Target, rice glutaredoxin-C15: MERVAKLSTEKAVVIFTASNCPMCHTVVSLFSDLGVGAAVHELDRDPLHGRDMERDLARRLGRSPPVPAVFIAGKLVGSTDRVMSLHLAGKLVPMLKAAGAIWL

Starting antibody Fv: VH: EVQLVQSGAEVKKPGASVKVSCKASGYTFTRYFMHWVRQAPGQGLEWIGYINPSDGKTTYRRKFQGRVTMTADTSTSTVYMELSSLRSEDTAVYYCARTWDDLPSLGYWGQGTLVTVSS VL: DVQVTQSPSSLSASVGDRVTITCRSSQSLSDSYLYYILSWYLHKPGKAPQLLIYEASNRASGVPDRFSGSGSGTDFTLTISSLQPEDFATYYCQQSENGPSTFGQGTKVEIK

Structure prediction before any mutation:
Amino acid sequence: MERVAKLSTEKAVVIFTASNCPMCHTVVSLFSDLGVGAAVHELDRDPLHGRDMERDLARRLGRSPPVPAVFIAGKLVGSTDRVMSLHLAGKLVPMLKAAGAIWL
Amino acid sequence: EVQLVQSGAEVKKPGASVKVSCKASGYTFTRYFMHWVRQAPGQGLEWIGYINPSDGKTTYRRKFQGRVTMTADTSTSTVYMELSSLRSEDTAVYYCARTWDDLPSLGYWGQGTLVTVSS
Amino acid sequence: DVQVTQSPSSLSASVGDRVTITCRSSQSLSDSYLYYILSWYLHKPGKAPQLLIYEASNRASGVPDRFSGSGSGTDFTLTISSLQPEDFATYYCQQSENGPSTFGQGTKVEIK
Repeated sequence: MERVAKLSTEKAVVIFTASNCPMCHTVVSLFSDLGVGAAVHELDRDPLHGRDMERDLARRLGRSPPVPAVFIAGKLVGSTDRVMSLHLAGKLVPMLKAAGAIWL
Repeated sequence: EVQLVQSGAEVKKPGASVKVSCKASGYTFTRYFMHWVRQAPGQGLEWIGYINPSDGKTTYRRKFQGRVTMTADTSTSTVYMELSSLRSEDTAVYYCARTWDDLPSLGYWGQGTLVTVSS
Repeated sequence: DVQVTQSPSSLSASVGDRVTITCRSSQSLSDSYLYYILSWYLHKPGKAPQLLIYEASNRASGVPDRFSGSGSGTDFTLTISSLQPEDFATYYCQQSENGPSTFGQGTKVEIK
């Protein structure tokens, strides 16, 4: 439970993923293309905490599966649909600038 | 379009049980949690609990623990809420509600089901 | 055991008035990743509740810009900048934390 809270503030952008998740790859690539050095945590590759974190994220998002789960400035933004919607609306880049994740 | 259609009004005696249904359409049923919220006459909204349709796991408000059971039928995209040992204070409109997009806010609501408990 | 308390319980106002409703939680929300759990709803008799504000300050789709939300920590505010005839309703805040969700007791906005 506390693990997601700790990791989500690790960097300006933190993304929780699973290794066999095409939408996770798409979202991670989007942030990489925007020049963001995101922290990426693969839940299925964390045998000690991955399952508990998955359950925690599912509760927060109200959905299953909960990945990708994107945090900006320690705040849960959402998953694929929310991130893409924000980007297409021109709101994602201003959020990243305000969080110090990108400059210029 | 997301739609949540609930079963019709019920009249029950104290001590009985009621089972309210909520049929979902317009989205992938197992992907989003379903909540139940009620409003008794003259009172505010009261959260009852939620169910994850993908695995059937539930979380109930403590006040309802032991009296409420939520189930999901993925073949019909329907969630059920059963409330047992009914009392007059359980008279209320019961709503199912789905989380909105990727957020826990309740953005989609059923039309409500009036349950009246009277002797 | 998180409590949410709204103030006032009711108010009377005229069309065009600025209305402010507050919601206070028993636990701080600004110290964590959980600010997304504070929402505001509008509810009229005979209709389902309607989501107005999510994540404390973001308007849901289709909600007029006269509605705004603000706040952090334990104190949150819904503001209606210029009250319209259709805004006479009961308003609820909702807080979720790991586990049970809670609604405030409601604020009824009535015509003066």

Binder residues are marked HC (heavy chain) or LC (light chain) and numbered sequentially along each chain; unmarked residues belong to the target. The starting site comprised helical A58 and R59, the G62–S64 loop, and a stretch from G78 to helical R82. All structures and binding outcomes were computed, not measured.

## Trial 1

HC Y32Q + LC Y54E + LC E55I replaced a tyrosine grazing G62 and R63, a tyrosine hydrogen-bonded to R82, and a glutamate salt-bridged to R82. Adding these mutations was predicted to weaken binding. No reliable pose emerged to explain why, and the starting Fv remained the working design.

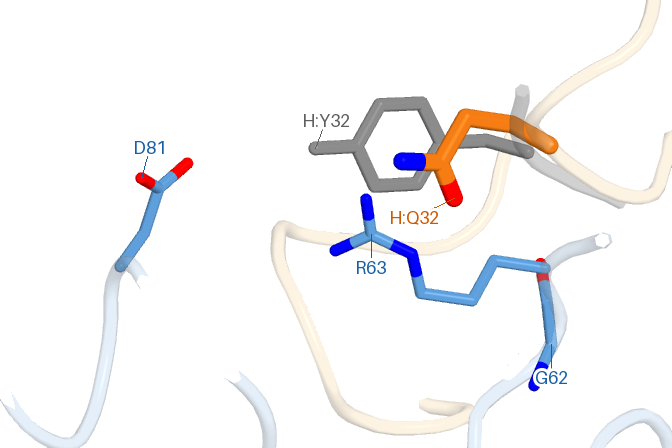
HC Y32Q near G62, R63 and D81, with the old side chain gray, the new orange and target residues blue. Throughout, dashed lines are the polar contacts of just the one model drawn; the text follows the consensus of the predictions, so the two can differ.

## Trial 2

HC D102E + HC P104L + LC Y35F changed CDR-H3 and CDR-L1. HC D102 had salt-bridged R63 and hydrogen-bonded to the S79 and R82 backbones, HC P104 had brushed R60 and L61, and LC Y35 had grazed L76.

In predicted binding, this was a large improvement, and it became the working design. HC L104 packed against L61 and LC F35 against R82, L86 and M95, while HC E102 only skimmed R82. LC S32 gained a backbone hydrogen bond with L76, and LC Y33 bonded to the R60 backbone. Better hydrophobic packing plausibly outweighed the lost salt bridge.

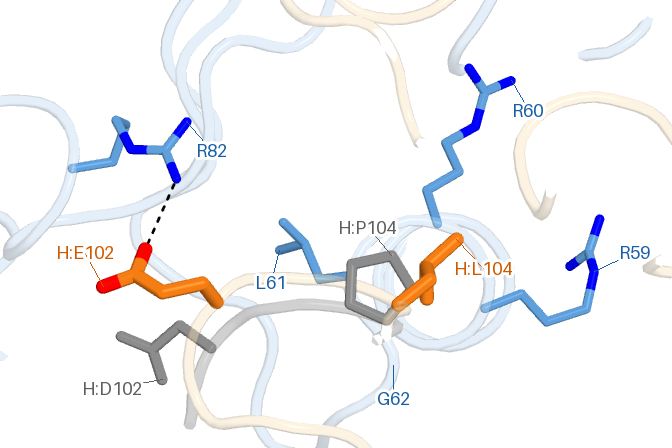
HC D102E + HC P104L near R59–G62 and R82, with the old binder overlaid on the new pose.

## Trial 3

HC Y32F + HC T99I + LC L34P altered a tyrosine near R63, a threonine hydrogen-bonded to the G62 backbone, and a leucine that contacted K75, V77 and M95 and paired backbones with L76.

Modelled binding was much weaker. LC P34 kept only M95, and LC S32 also lost its L76 bond. Proline lacks an amide hydrogen and may have disturbed pairing with that strand in this combination.

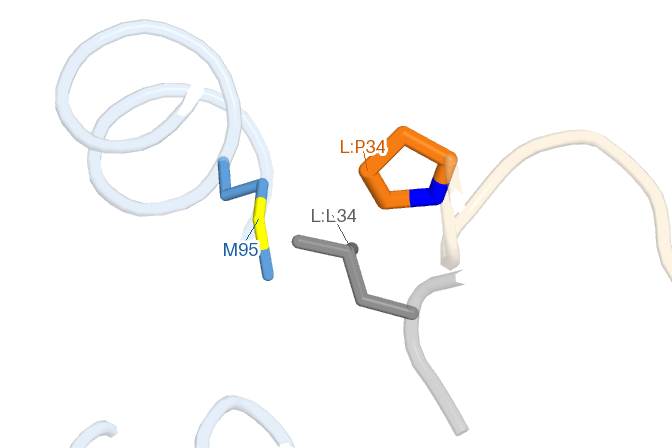
LC L34P near M95, with the old binder overlaid on the new pose.

## Trial 4

In HC F33Q + HC E102G + LC S32V, the original phenylalanine had covered A58, R59, G62 and R63, the glutamate had skimmed R82, and the serine had paired with L76.

The variant's predicted affinity decreased. HC Q33 hydrogen-bonded to the R59 and G62 backbones but packed only against G62. HC G102 made no lasting contact, and LC V32 kept the pairing. Lost aromatic packing probably contributed.

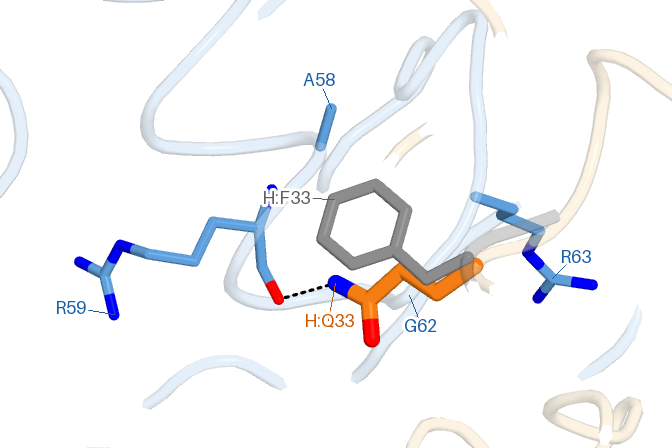
HC F33Q beside A58, R59, G62 and R63.

## Trial 5

HC T99I + HC E102T + HC L104P + LC L34P changed residues touching G62, R82, L61 and the K75–V77 strand, respectively.

Checked in silico, this looked like a major downgrade. HC T102 met D81 and R82, but HC P104 left L61, LC P34 left the strand, and LC S32 lost its L76 bond. Releasing both patches was the likely cost.

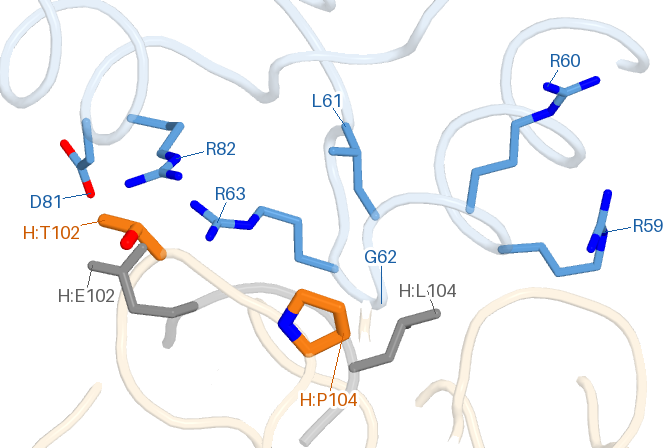
HC E102T + HC L104P near R59–R63, D81 and R82.

## Trial 6

HC Y50E + HC T99Y + HC L103I replaced residues that had grazed R59, hydrogen-bonded to G62 and brushed L61, respectively.

The predicted grip neither tightened nor loosened, and the mutations were not kept. HC E50 salt-bridged R59, HC Y99 rested against G62, and HC I103 skimmed R82. The new bridge may have offset the lost hydrogen bond.

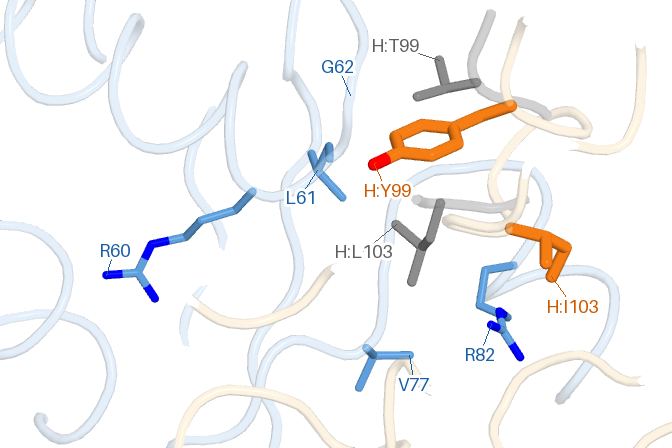
HC T99Y + HC L103I near R60–G62, V77 and R82.

## Trial 7

HC F33Y + LC L34R + LC F35R altered the ring covering A58, R59, G62 and R63 and two hydrophobic residues flanking M95.

These mutations were expected to weaken binding. HC Y33 lost A58, and both arginines left M95 for the K75 area, while the backbone pairing with L76 disappeared. Positive charges probably suited a hydrophobic patch bordered by K75 and R82 poorly.

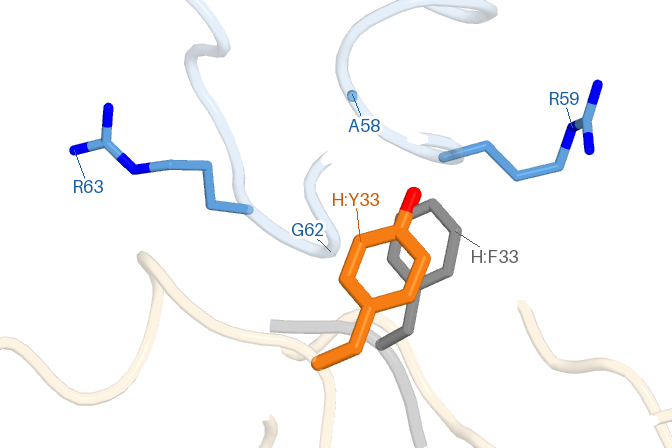
HC F33Y beside A58, R59, G62 and R63.

## Trial 8

HC T99I + HC L103V + LC S32N + LC L34P replaced the threonine bonded to G62, a leucine brushing L61, and both residues paired with L76.

For computed binding, this was a step forward, and it became the working design. LC N32 preserved the L76 bond, and LC P34 lost its own but stayed against K75, V77 and M95. HC I99 and HC V103 made only light contacts, while LC F35 gained V77 and HC Y32 settled against R63. Proline therefore seemed acceptable when the loop stayed on the strand.

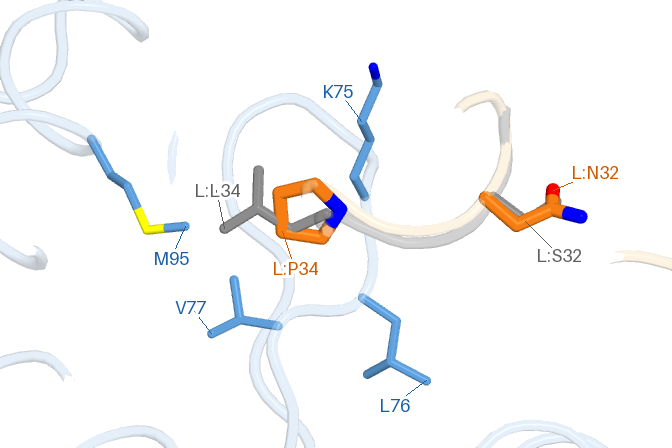
LC L34P + LC S32N beside K75–V77 and M95.

## Trial 9

HC Y32F + HC K57D + LC N98S changed a ring against R63, a CDR-H2 lysine near the like-charged R55, and a residue without stable target contact.

Predicted binding was stronger, making this the working design. HC D57 salt-bridged R55 and R59, and HC D55 also bridged R55. The other two mutated positions kept their roles, so replacing repulsion with attraction was the likeliest cause, though it was not tested alone.

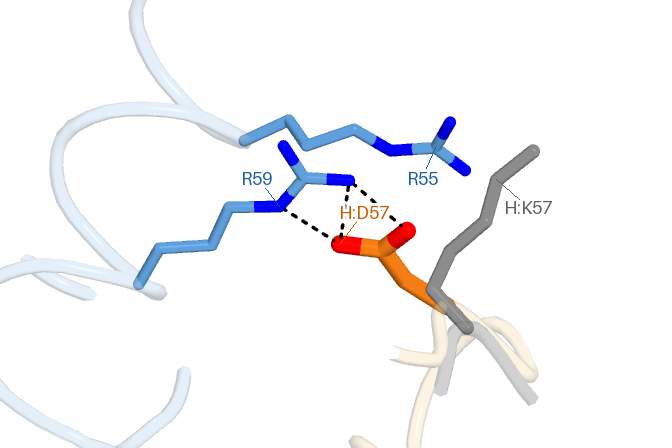
HC K57D beside R55 and R59.

## Trial 10

LC D31K + LC F35Y + LC I37T replaced an aspartate grazing K75, the ring against V77, R82, L86 and M95, and an isoleucine with no steady partner.

Modelled affinity was maintained, and the working design stood. LC Y35 traded L86 and M95 for hydrogen bonds to the L76 and V77 backbones. LC K31 took over the L76 pairing from LC N32. These exchanges apparently balanced.

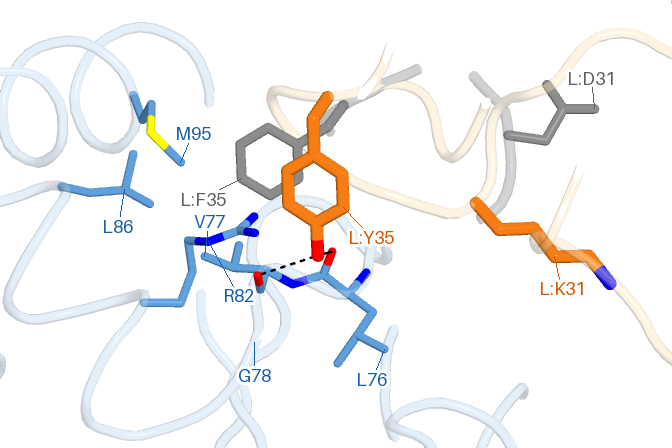
LC F35Y + LC D31K near L76–G78, R82, L86 and M95.

## Trial 11

LC D31L + LC N32K + LC I37T changed the aspartate near K75, the asparagine paired with L76, and the same isoleucine.

In silico, this looked like a wash and was not adopted. All three positions behaved as before, although LC F35 lost V77 and L86. The L76 bond used only backbone atoms, which probably explained its tolerance of lysine.

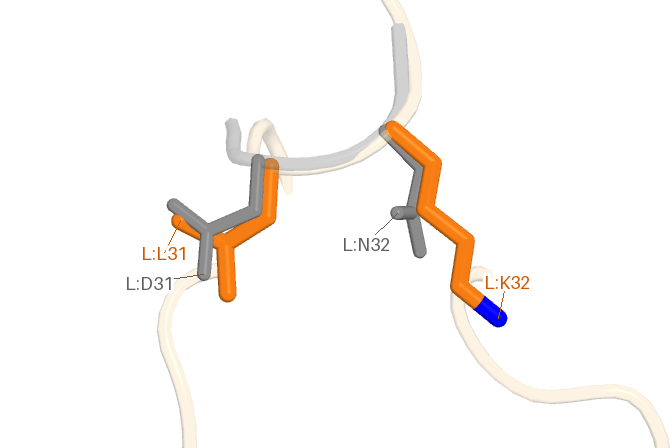
LC N32K + LC D31L, with no target residue close enough to draw.

## Trial 12

HC D57W + HC L104T + LC N32Y + LC E55N replaced the aspartate bridging R55 and R59, a leucine skimming R60–G62, the L76 partner, and the glutamate bridging R82.

The predicted grip loosened sharply. HC W57 lay against R59, HC T104 and LC N55 made only faint contacts, and LC Y32 bonded to the R60 backbone while merely packing against L76. The lost salt bridges and strand pairing were plausible causes.

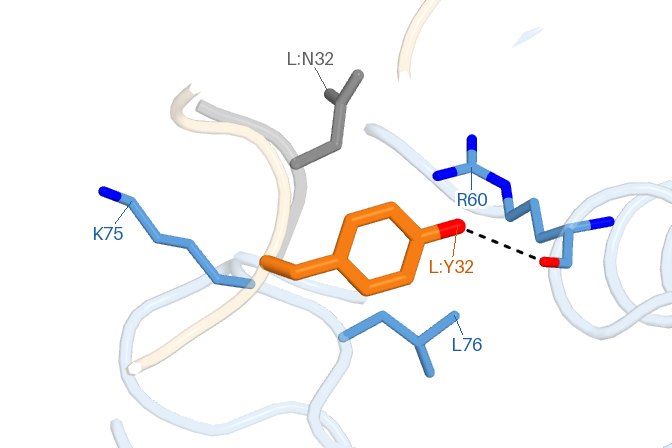
LC N32Y near R60, K75 and L76.

## Trial 13

HC F33T + HC E102S + HC L104H + LC S30Q altered the ring over A58, R59, G62 and R63, a glutamate bonded to the D81 and R82 backbones, the leucine near L61, and a serine whose backbone bonded to K75.

Adding these was predicted to weaken binding greatly. HC T33 held only G62, LC Q30 disengaged, and the L76 pairing broke. New hydrogen bonds from HC S102 to R63 and HC H104 to R60 apparently could not compensate.

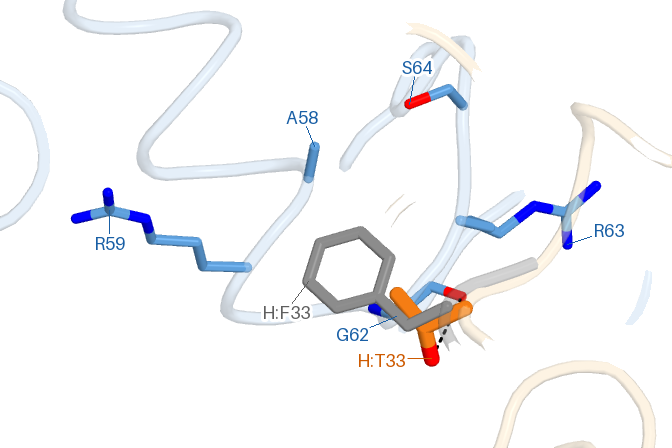
HC F33T beside A58, R59 and G62–S64.

## Trial 14

HC R31Y + LC P34M + LC E55I replaced an arginine paired by its backbone with S64, the proline against K75 and V77, and the glutamate bridging R82.

In computed binding, this was a large step backward. HC Y31 kept S64 and added P65, but LC M34 held only K75, and LC I55 could not form a salt bridge. That loss, together with a broken L76 pairing, probably dominated.

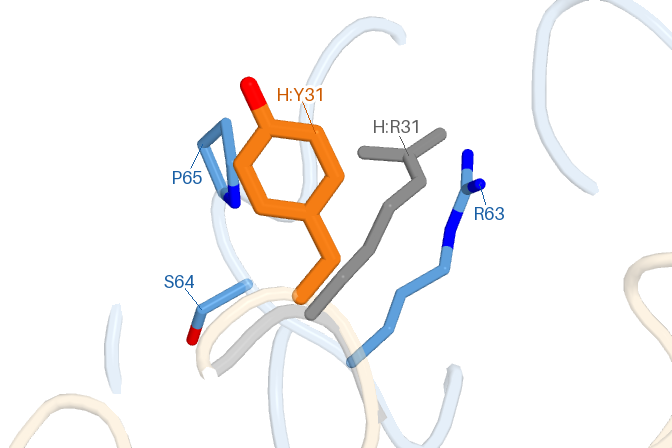
HC R31Y beside R63, S64 and P65.

## Trial 15

HC F32Y + HC E102T + LC S30Y + LC N32S changed residues contacting R63, the D81–R82 pair, K75 and L76, respectively.

Predicted binding was about the same, so the working design stayed. HC Y32, HC T102 and LC Y30 packed against R63, D81 and K75, and LC S32 kept the L76 bond. Both salt bridges to R55 vanished, suggesting that they were dispensable here.

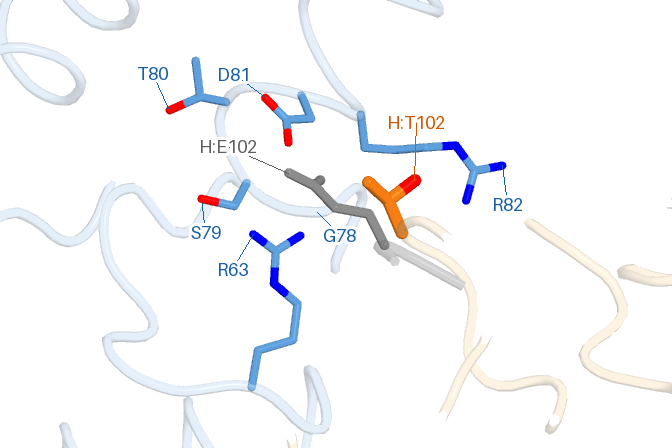
HC E102T near R63 and G78–R82.

## Final design

The best design came from trial 9 and carried the mutations of trials 2, 8 and 9. It was predicted to bind far better than the start, with a confidently modelled interface.

Final sequence: VH: EVQLVQSGAEVKKPGASVKVSCKASGYTFTRFFMHWVRQAPGQGLEWIGYINPSDGDTTYRRKFQGRVTMTADTSTSTVYMELSSLRSEDTAVYYCARIWDEVLSLGYWGQGTLVTVSS VL: DVQVTQSPSSLSASVGDRVTITCRSSQSLSDNYPFYILSWYLHKPGKAPQLLIYEASNRASGVPDRFSGSGSGTDFTLTISSLQPEDFATYYCQQSESGPSTFGQGTKVEIK

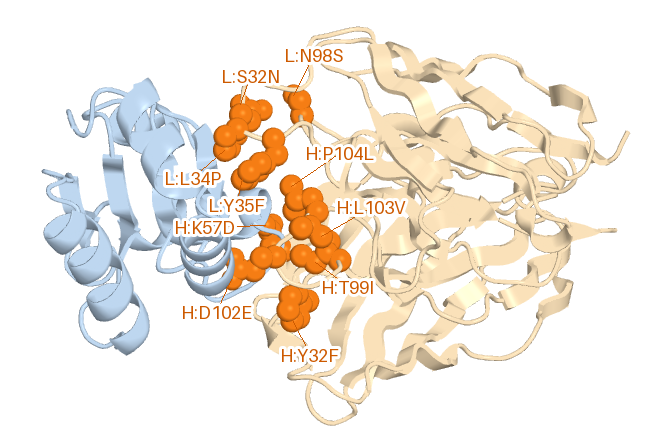
The final complex, with the target pale blue, the binder pale orange and side chains differing from the start as orange spheres.

## What the target wanted

The predictions favored backbone pairing between CDR-L1 and L76, which was lost in every large setback. Serine, asparagine, valine and lysine at LC 32 could all support it. Nearby, nonpolar residues suited the V77, L86 and M95 patch: phenylalanine at LC 35, with tyrosine tolerated, and leucine or, depending on context, proline at LC 34.

They also favored phenylalanine at HC 33 over the G62 loop, leucine at HC 104 near L61, and acidic residues facing the target's arginines, notably HC D57 toward R55 and R59 and LC E55 toward R82. They disfavored removing those acids, placing glutamine or threonine at HC 33, and placing arginines at LC 34 and LC 35. Because mutations always came in groups, each single-position preference remained an inference.